The binder covered a mixed surface of a RelE/ParE family toxin from a type II toxin-antitoxin system of Nostoc sp.: exposed strands, neighbouring loops and helices, and an acidic C-terminal tail. The binder was a nanobody, numbered here sequentially along its chain rather than by an antibody scheme. Every structure and binding outcome below was computed, and none came from an experiment.

Target sequence: MRLVFLELAVSDLASIRDYIGNANPSAAREVATRLQQIIKKLLVMPNIGKPGRVFGTRELVTPPIGKTVYVVVYGVQDTHLEILRILPGMRDIDRILDEADIDQE

Starting nanobody: QVQLQESGGGLVQAGGSLRLSCAASGSTYSPVLMGWYRQAPGKEREFVAGITLRGKTKYADSVKGRFTISRDNDTVYLQMNSLKPEDTAVYYCAADQLVNLRKRSEFAYWGQGTQVTVSS

In silico complex, binder last:
Amino acid sequence: MRLVFLELAVSDLASIRDYIGNANPSAAREVATRLQQIIKKLLVMPNIGKPGRVFGTRELVTPPIGKTVYVVVYGVQDTHLEILRILPGMRDIDRILDEADIDQE
Amino acid sequence: QVQLQESGGGLVQAGGSLRLSCAASGSTYSPVLMGWYRQAPGKEREFVAGITLRGKTKYADSVKGRFTISRDNDTVYLQMNSLKPEDTAVYYCAADQLVNLRKRSEFAYWGQGTQVTVSS
Repeated sequence: MRLVFLELAVSDLASIRDYIGNANPSAAREVATRLQQIIKKLLVMPNIGKPGRVFGTRELVTPPIGKTVYVVVYGVQDTHLEILRILPGMRDIDRILDEADIDQE
Repeated sequence: QVQLQESGGGLVQAGGSLRLSCAASGSTYSPVLMGWYRQAPGKEREFVAGITLRGKTKYADSVKGRFTISRDNDTVYLQMNSLKPEDTAVYYCAADQLVNLRKRSEFAYWGQGTQVTVSS
């Protein structure tokens, strides 16, 4: 089974790294390392997360890393596990779902 | 790869009603946004109505009070009341997934369209 990071998950990781790294580069590296270790466990135990707020997804809530918990939104496909989003804090996905721009021009 | 299938279009007299439906399939993930656009001949495609997974709705000013969008799982509906000849158009279902949000202002997935014709 392969691990695949989708485009927004890659962007999420970059944003987390940049946000922390502006004040504390070594903390940013530690968070990235811890997240990667936790996410790799999903390949062995894909059901460790709970059913996600978006039907068809699962959510893994990390232990606190520093002062922040992260929500890893993922999906289990036939041949691979997809990481859809990596969001700081429990409320970020609710905000995204509640504030999505629905009038596209 | 979300597939969208519209139904419910047709010919109706002015003042009448139609109910459009659109079912999403082909993905394990439910769409987080679904909506309706329309395009009349010689005009640009325009937004009609949209609904989020959580039930938040938005309408174009031209249809407010006459059209109602609703959603049941991965099926979106458009109840169109008090139809006018100006509502004549091909109506397109559109959808977005969690992975598509914040990339562009356009929906990632579109249906084939269903014709709505309102005669005077």

Each candidate was made from the best design so far and compared with it. All changes were in the binder.

## Candidate 1

With S30I, the binder's predicted hold on the target loosened sharply. In CDR1, S30 had formed a backbone-to-backbone hydrogen bond with target F55. The variant could not be placed reliably, so its contacts were unknown. Bulky, branched isoleucine may have crowded a spot where the backbones needed to meet.

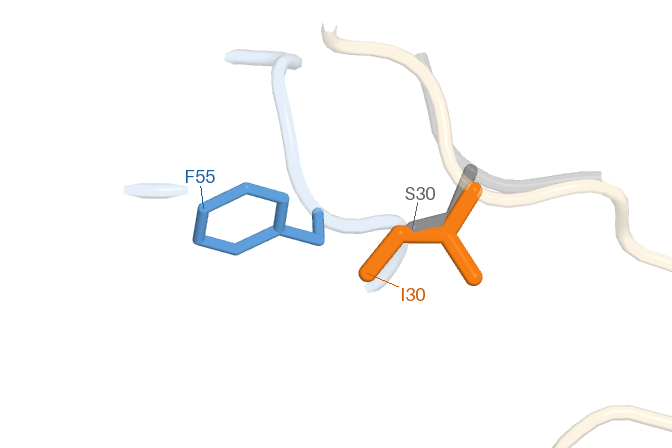
S30I beside target F55, with the variant laid onto the earlier design's pose, the old side chain gray, the new one orange and target residues blue. Each close-up shows one of several predicted models, with close polar atoms joined by dashes; the text follows the consensus of the predictions, so the two can differ.

## Candidate 2

Our model suggested that R54K+L101Y+K103R hindered recognition of the target. Binder R54, in CDR2, had formed salt bridges with target D94 and D98 and rested against L97. In CDR3, L101 had touched target A100, and K103 had paired with target E7. Charges were preserved, but lysine and arginine differ in reach and hydrogen bonding, and tyrosine needs more room than leucine. No trustworthy binding geometry emerged, and no single change could be blamed.

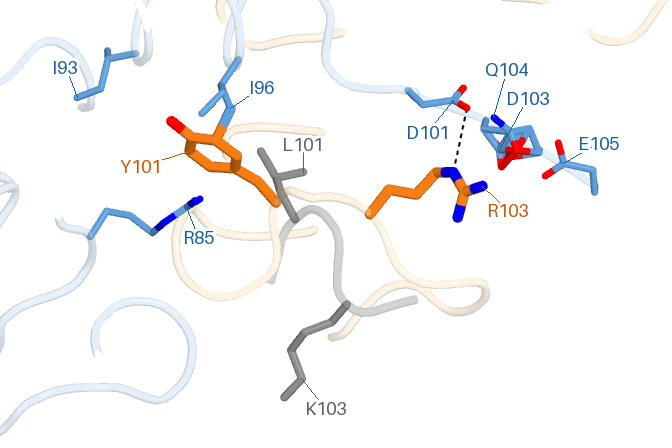
L101Y and K103R with target R85, I93, I96 and nearby tail residues.

## Candidate 3

Y29E+L53E+V99L sent predicted binding far below that of the best design so far. Y29, in CDR1, had lain against target G56, T57, G75 and L84 and hydrogen-bonded to Q77 and E82. Binder L53 had touched target V54, and V99 had touched target L84. The new pose was too uncertain to read. Putting negative charges at largely nonpolar contacts, one beside target E82, was plausibly costly, though the changes were not separated.

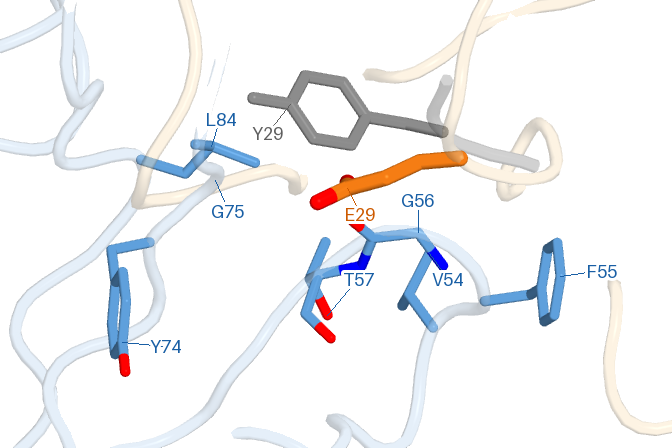
Y29E laid onto the earlier design's pose, among target residues including G56, T57, G75 and L84.

## Candidate 4

Our calculations indicated that V99S favored complex formation. Valine in this CDR3 position had contacted target L84, whereas serine contacted both L6 and L84. An unfavorable approach between binder R102 and target R85, both positive, also disappeared. The smaller side chain may have let the loop settle more comfortably. V99S was carried forward.

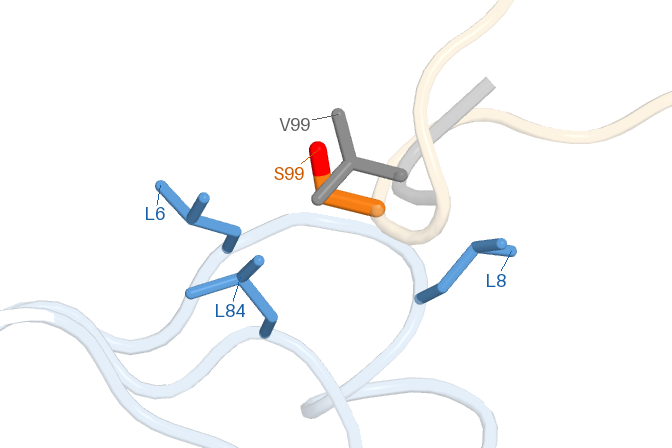
V99S with target L6, L8 and L84.

## Candidate 5

The predicted binding verdict for Q97G was worse. Neither glutamine nor glycine at this CDR3 position made lasting contact with the target, and binder K56 actually gained a hydrogen bond to the backbone of target D98. The contacts therefore did not explain the decline.

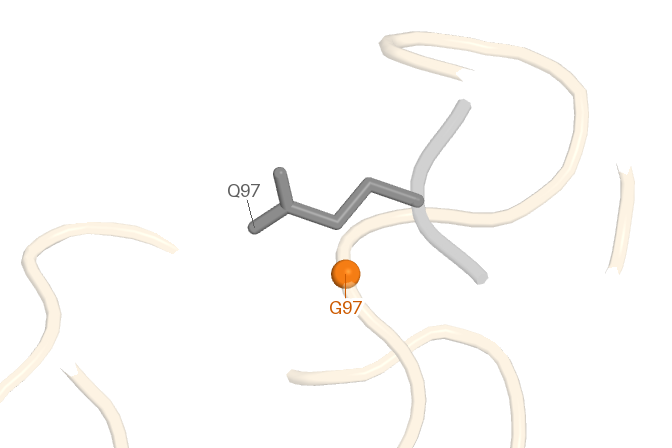
Q97G, with no target residue close enough to draw.

## Candidate 6

With P31F, the modelled hold on the target was essentially unchanged. Neither proline nor phenylalanine at this CDR1 position engaged the target consistently, which may explain why so different a side chain was tolerated. The change was not kept at this stage.

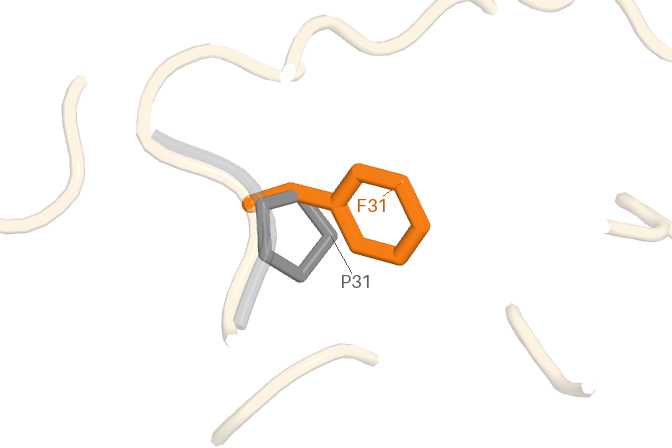
P31F, with no target residue within drawing range.

## Candidate 7

Our model suggested that P31F+N100E+K103R had little effect on recognition. Binder position 31 again stayed clear of the target, and position 100 only grazed target L8, whether asparagine or glutamate. In the V99S background, K103 no longer held target E7, and arginine found no stable partner either. The best design so far remained V99S.

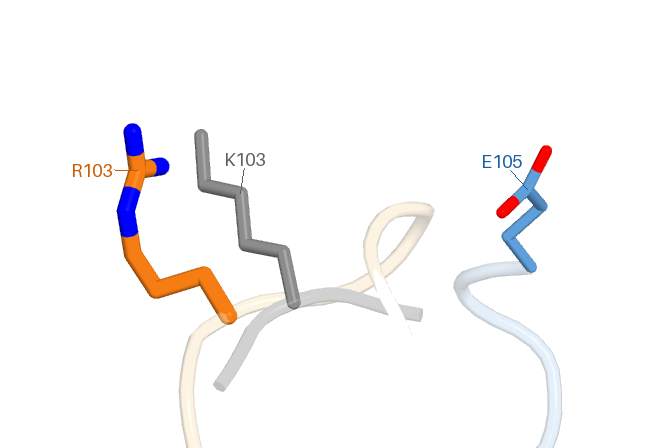
K103R with target E105.

## Candidate 8

P31F+Q97G+N100E left predicted binding level with the best design so far. Binder positions 31 and 97 remained disengaged, E100 brushed target L8, and T28 lost its hydrogen bond to target Q77. Q97G had been unfavorable alone, so its effect seemed to depend on the accompanying changes. None was adopted here.

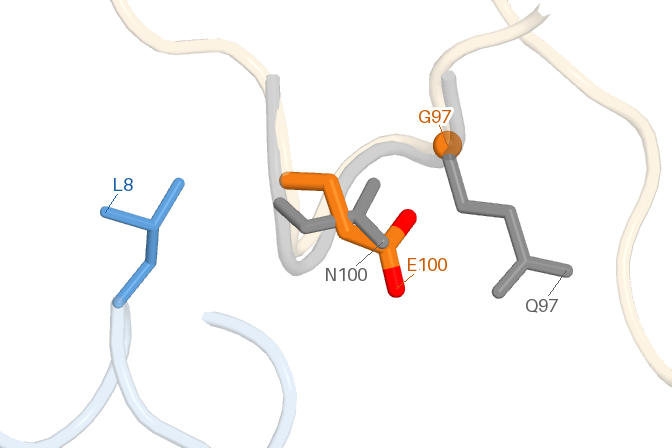
N100E and Q97G with target L8.

## Candidate 9

Our calculations indicated that S99T disfavored complex formation. Threonine touched target L6 and L84 just as serine had, but neighbouring binder L98 lost contact with target V73. Threonine branches next to the backbone, like the original valine, so both results suggested that branching here made the loop harder to seat.

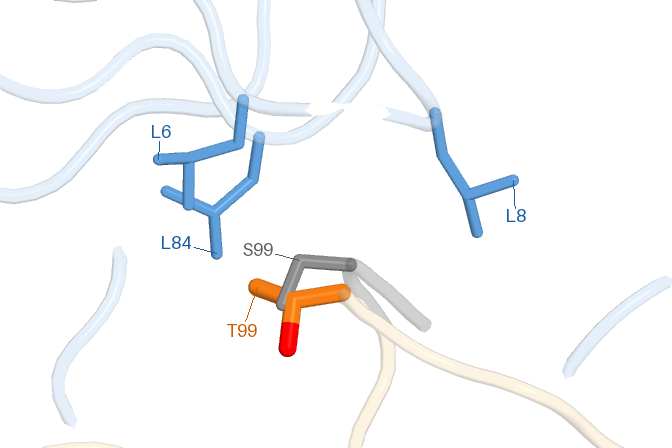
S99T with target L6, L8 and L84.

## Candidate 10

The predicted binding verdict for P31F+D96V+Q97G was an improvement. None of these positions made persistent target contact before or after. Elsewhere, binder Y29 gained packing against target E82, and L98 against target V54. Meanwhile, binder T28 lost its bond to target Q77, V32 left target V54, and S99 left target L6.

The effect was presumably indirect, perhaps through the shape of the loops. D96V, which removed a charge at the base of CDR3, was the only change not seen earlier, but it was never tried alone and could not take sole credit. All three joined V99S in the best design so far.

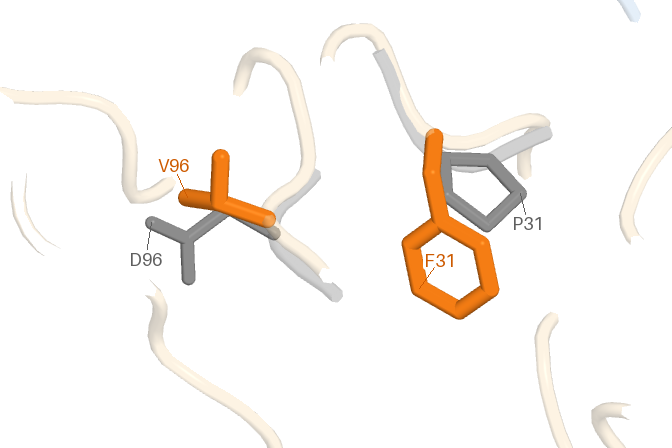
D96V and P31F, with no target residue near enough to draw.

## Candidate 11

With Y29L+S30T+S99I, the computed hold on the target weakened greatly. Binder L29 still touched target G56 and T57 but lost the tyrosine's contacts with G75, Q77, E82 and L84. T30 merely skimmed target V54 and F55, without the backbone hydrogen bond. I99 kept target L84, while binder L98 lost target V73, as it had with S99T. New contacts from binder R54 to target D98 and from L101 to target R85 evidently did not compensate.

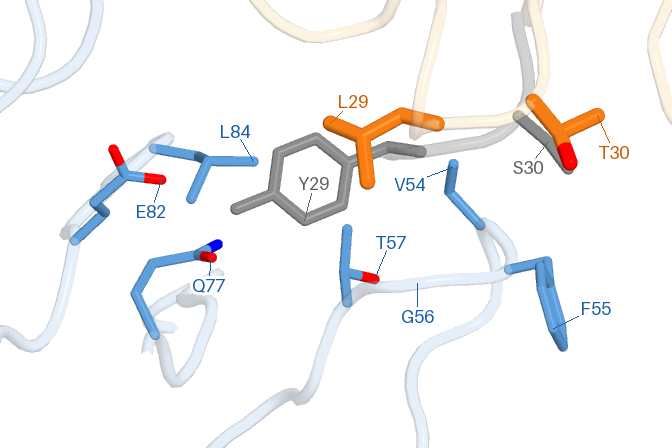
Y29L and S30T with target V54, F55, G56, T57, Q77, E82 and L84.

## Candidate 12

Our model suggested that S30E+R104I+S105Q impaired recognition. Binder E30 kept the backbone pairing with target F55 and added further contact there. In CDR3, I104 lost arginine's faint contact with target E105. Q105 retained a hydrogen bond to the backbone of target D101 but packed against that residue instead of Q104. Binder Y29 also lost its packing against target E82. Making the binder more negative may have been unhelpful against this acidic surface, but the cause remained unresolved.

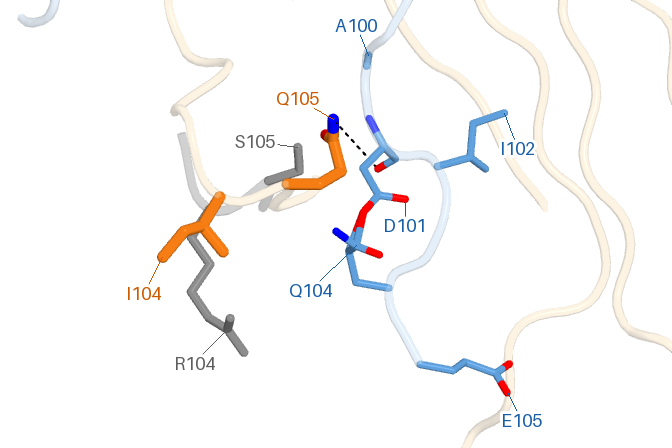
S105Q and R104I with target A100, D101, I102, Q104 and E105.

## Candidate 13

L33V+L98W+F107Y lowered predicted binding relative to the best design so far. Binder V33 kept leucine's contact with target I102. L98 had nestled against target V54, V73, R85 and I96. Tryptophan additionally reached L84, L87 and I93, but lost the backbone hydrogen bond to R85. Binder Y107 gave up phenylalanine's packing and backbone bond with target Q104, bonding instead to the backbone of I102. Broader hydrophobic contact thus did not ensure a better design, perhaps because backbone bonds were sacrificed.

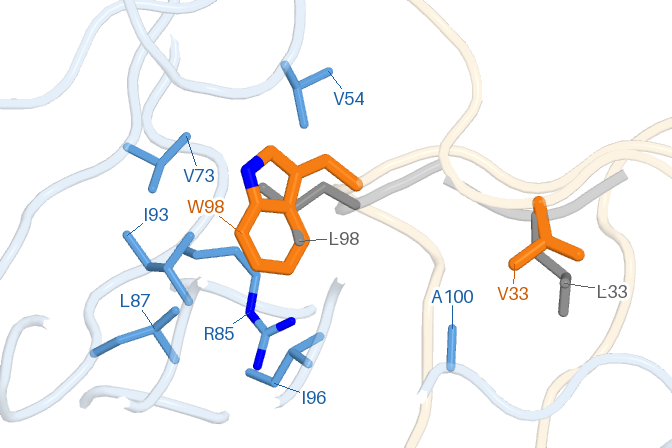
L98W and L33V with target V54, V73, R85, L87, I93, I96 and A100.

## Candidate 14

Our calculations indicated that Y29A strongly disfavored complex formation. Alanine kept none of the tyrosine's contacts, and binder S30 lost its backbone bond to target F55. More distant contacts shifted too: binder F47 left target D103 and R102 left target L8, while L33 reached target A100 and N73 reached target F55. This single change suggested that Y29 anchored CDR1 and helped orient the whole binder.

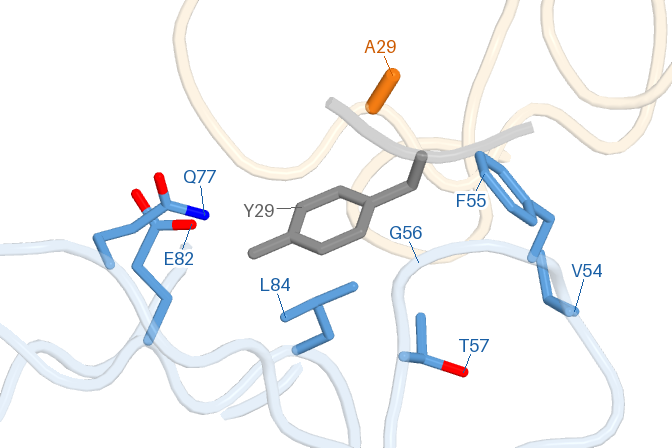
Y29A with target V54, F55, G56, T57, Q77, E82 and L84.

## Candidate 15

The predicted binding verdict for R102F was a decline. In the best design so far, this CDR3 arginine formed a salt bridge with target E7 and leaned on L8. Phenylalanine preserved the L8 contact but could not pair with glutamate, suggesting that the charge mattered.

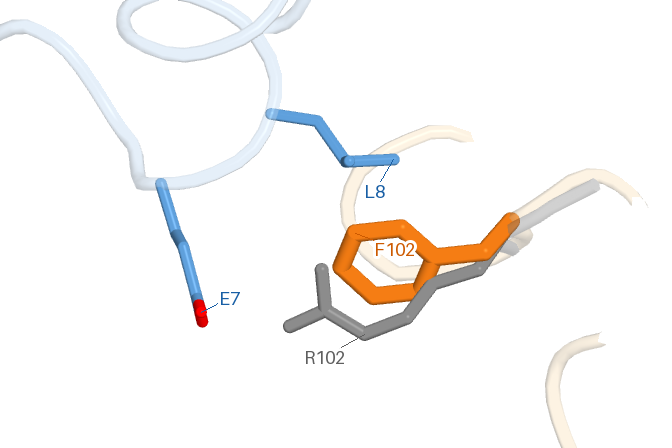
R102F with target E7 and L8.

## Candidate 16

With Y29F, the binder's expected hold on the target loosened. The ring still lay against target G56, T57, G75 and L84, but without the hydroxyl, the hydrogen bonds to Q77 and E82 vanished, as did packing against E82. Binder L98 also lost target V54. The decline was milder than with alanine, implying that ring and hydroxyl both contributed.

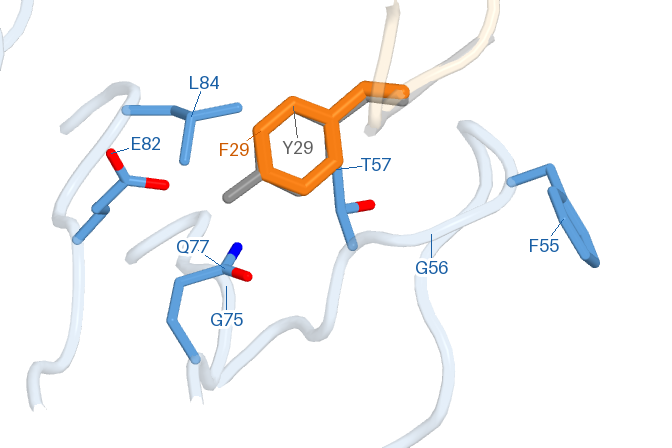
Y29F with target F55, G56, T57, G75, Q77, E82 and L84.

## What this target wanted

The best design overall was candidate 10, carrying P31F+D96V+Q97G+V99S. It was predicted to bind far better than the starting nanobody, although its modelled interface was only moderately certain.

Final nanobody: QVQLQESGGGLVQAGGSLRLSCAASGSTYSFVLMGWYRQAPGKEREFVAGITLRGKTKYADSVKGRFTISRDNDTVYLQMNSLKPEDTAVYYCAAVGLSNLRKRSEFAYWGQGTQVTVSS

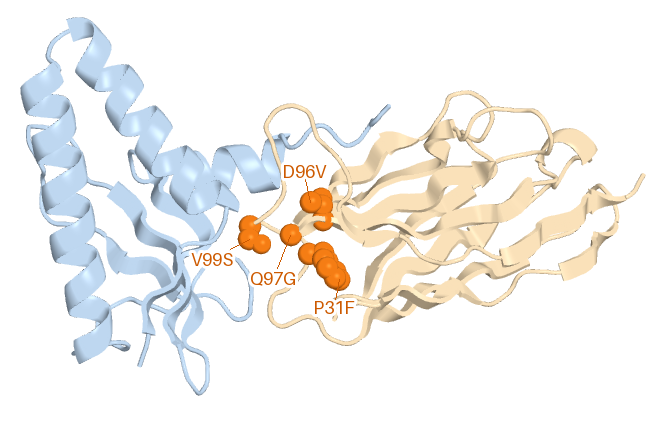
The final complex, with the target pale blue, the binder pale orange and side chains differing from the start as orange spheres.

The predictions favored tyrosine at binder position 29, its ring against target G56, T57, G75 and L84 and its hydroxyl bonded to Q77 and E82. They favored serine at 30, pairing backbones with target F55, a small unbranched serine at 99 beside target L84, and positively charged arginine at 102 facing target E7. The F31, V96 and G97 combination appeared to help indirectly.

Other contacts persisted without being tested individually. Binder L98 filled the hydrophobic patch around target V54, V73 and I96, and L53 also touched target V54. Binder R54 paired with target D94 and D98, and K58 with D103. Binder L33, F47 and T52 gathered around target I102, while S105, E106 and F107 held the tail at target D101 and Q104.

The predictions argued against removing the ring or hydroxyl at binder position 29, branching next to the backbone at 30 or 99, and losing the charge at 102. They also cautioned against trading backbone hydrogen bonds for hydrophobic bulk.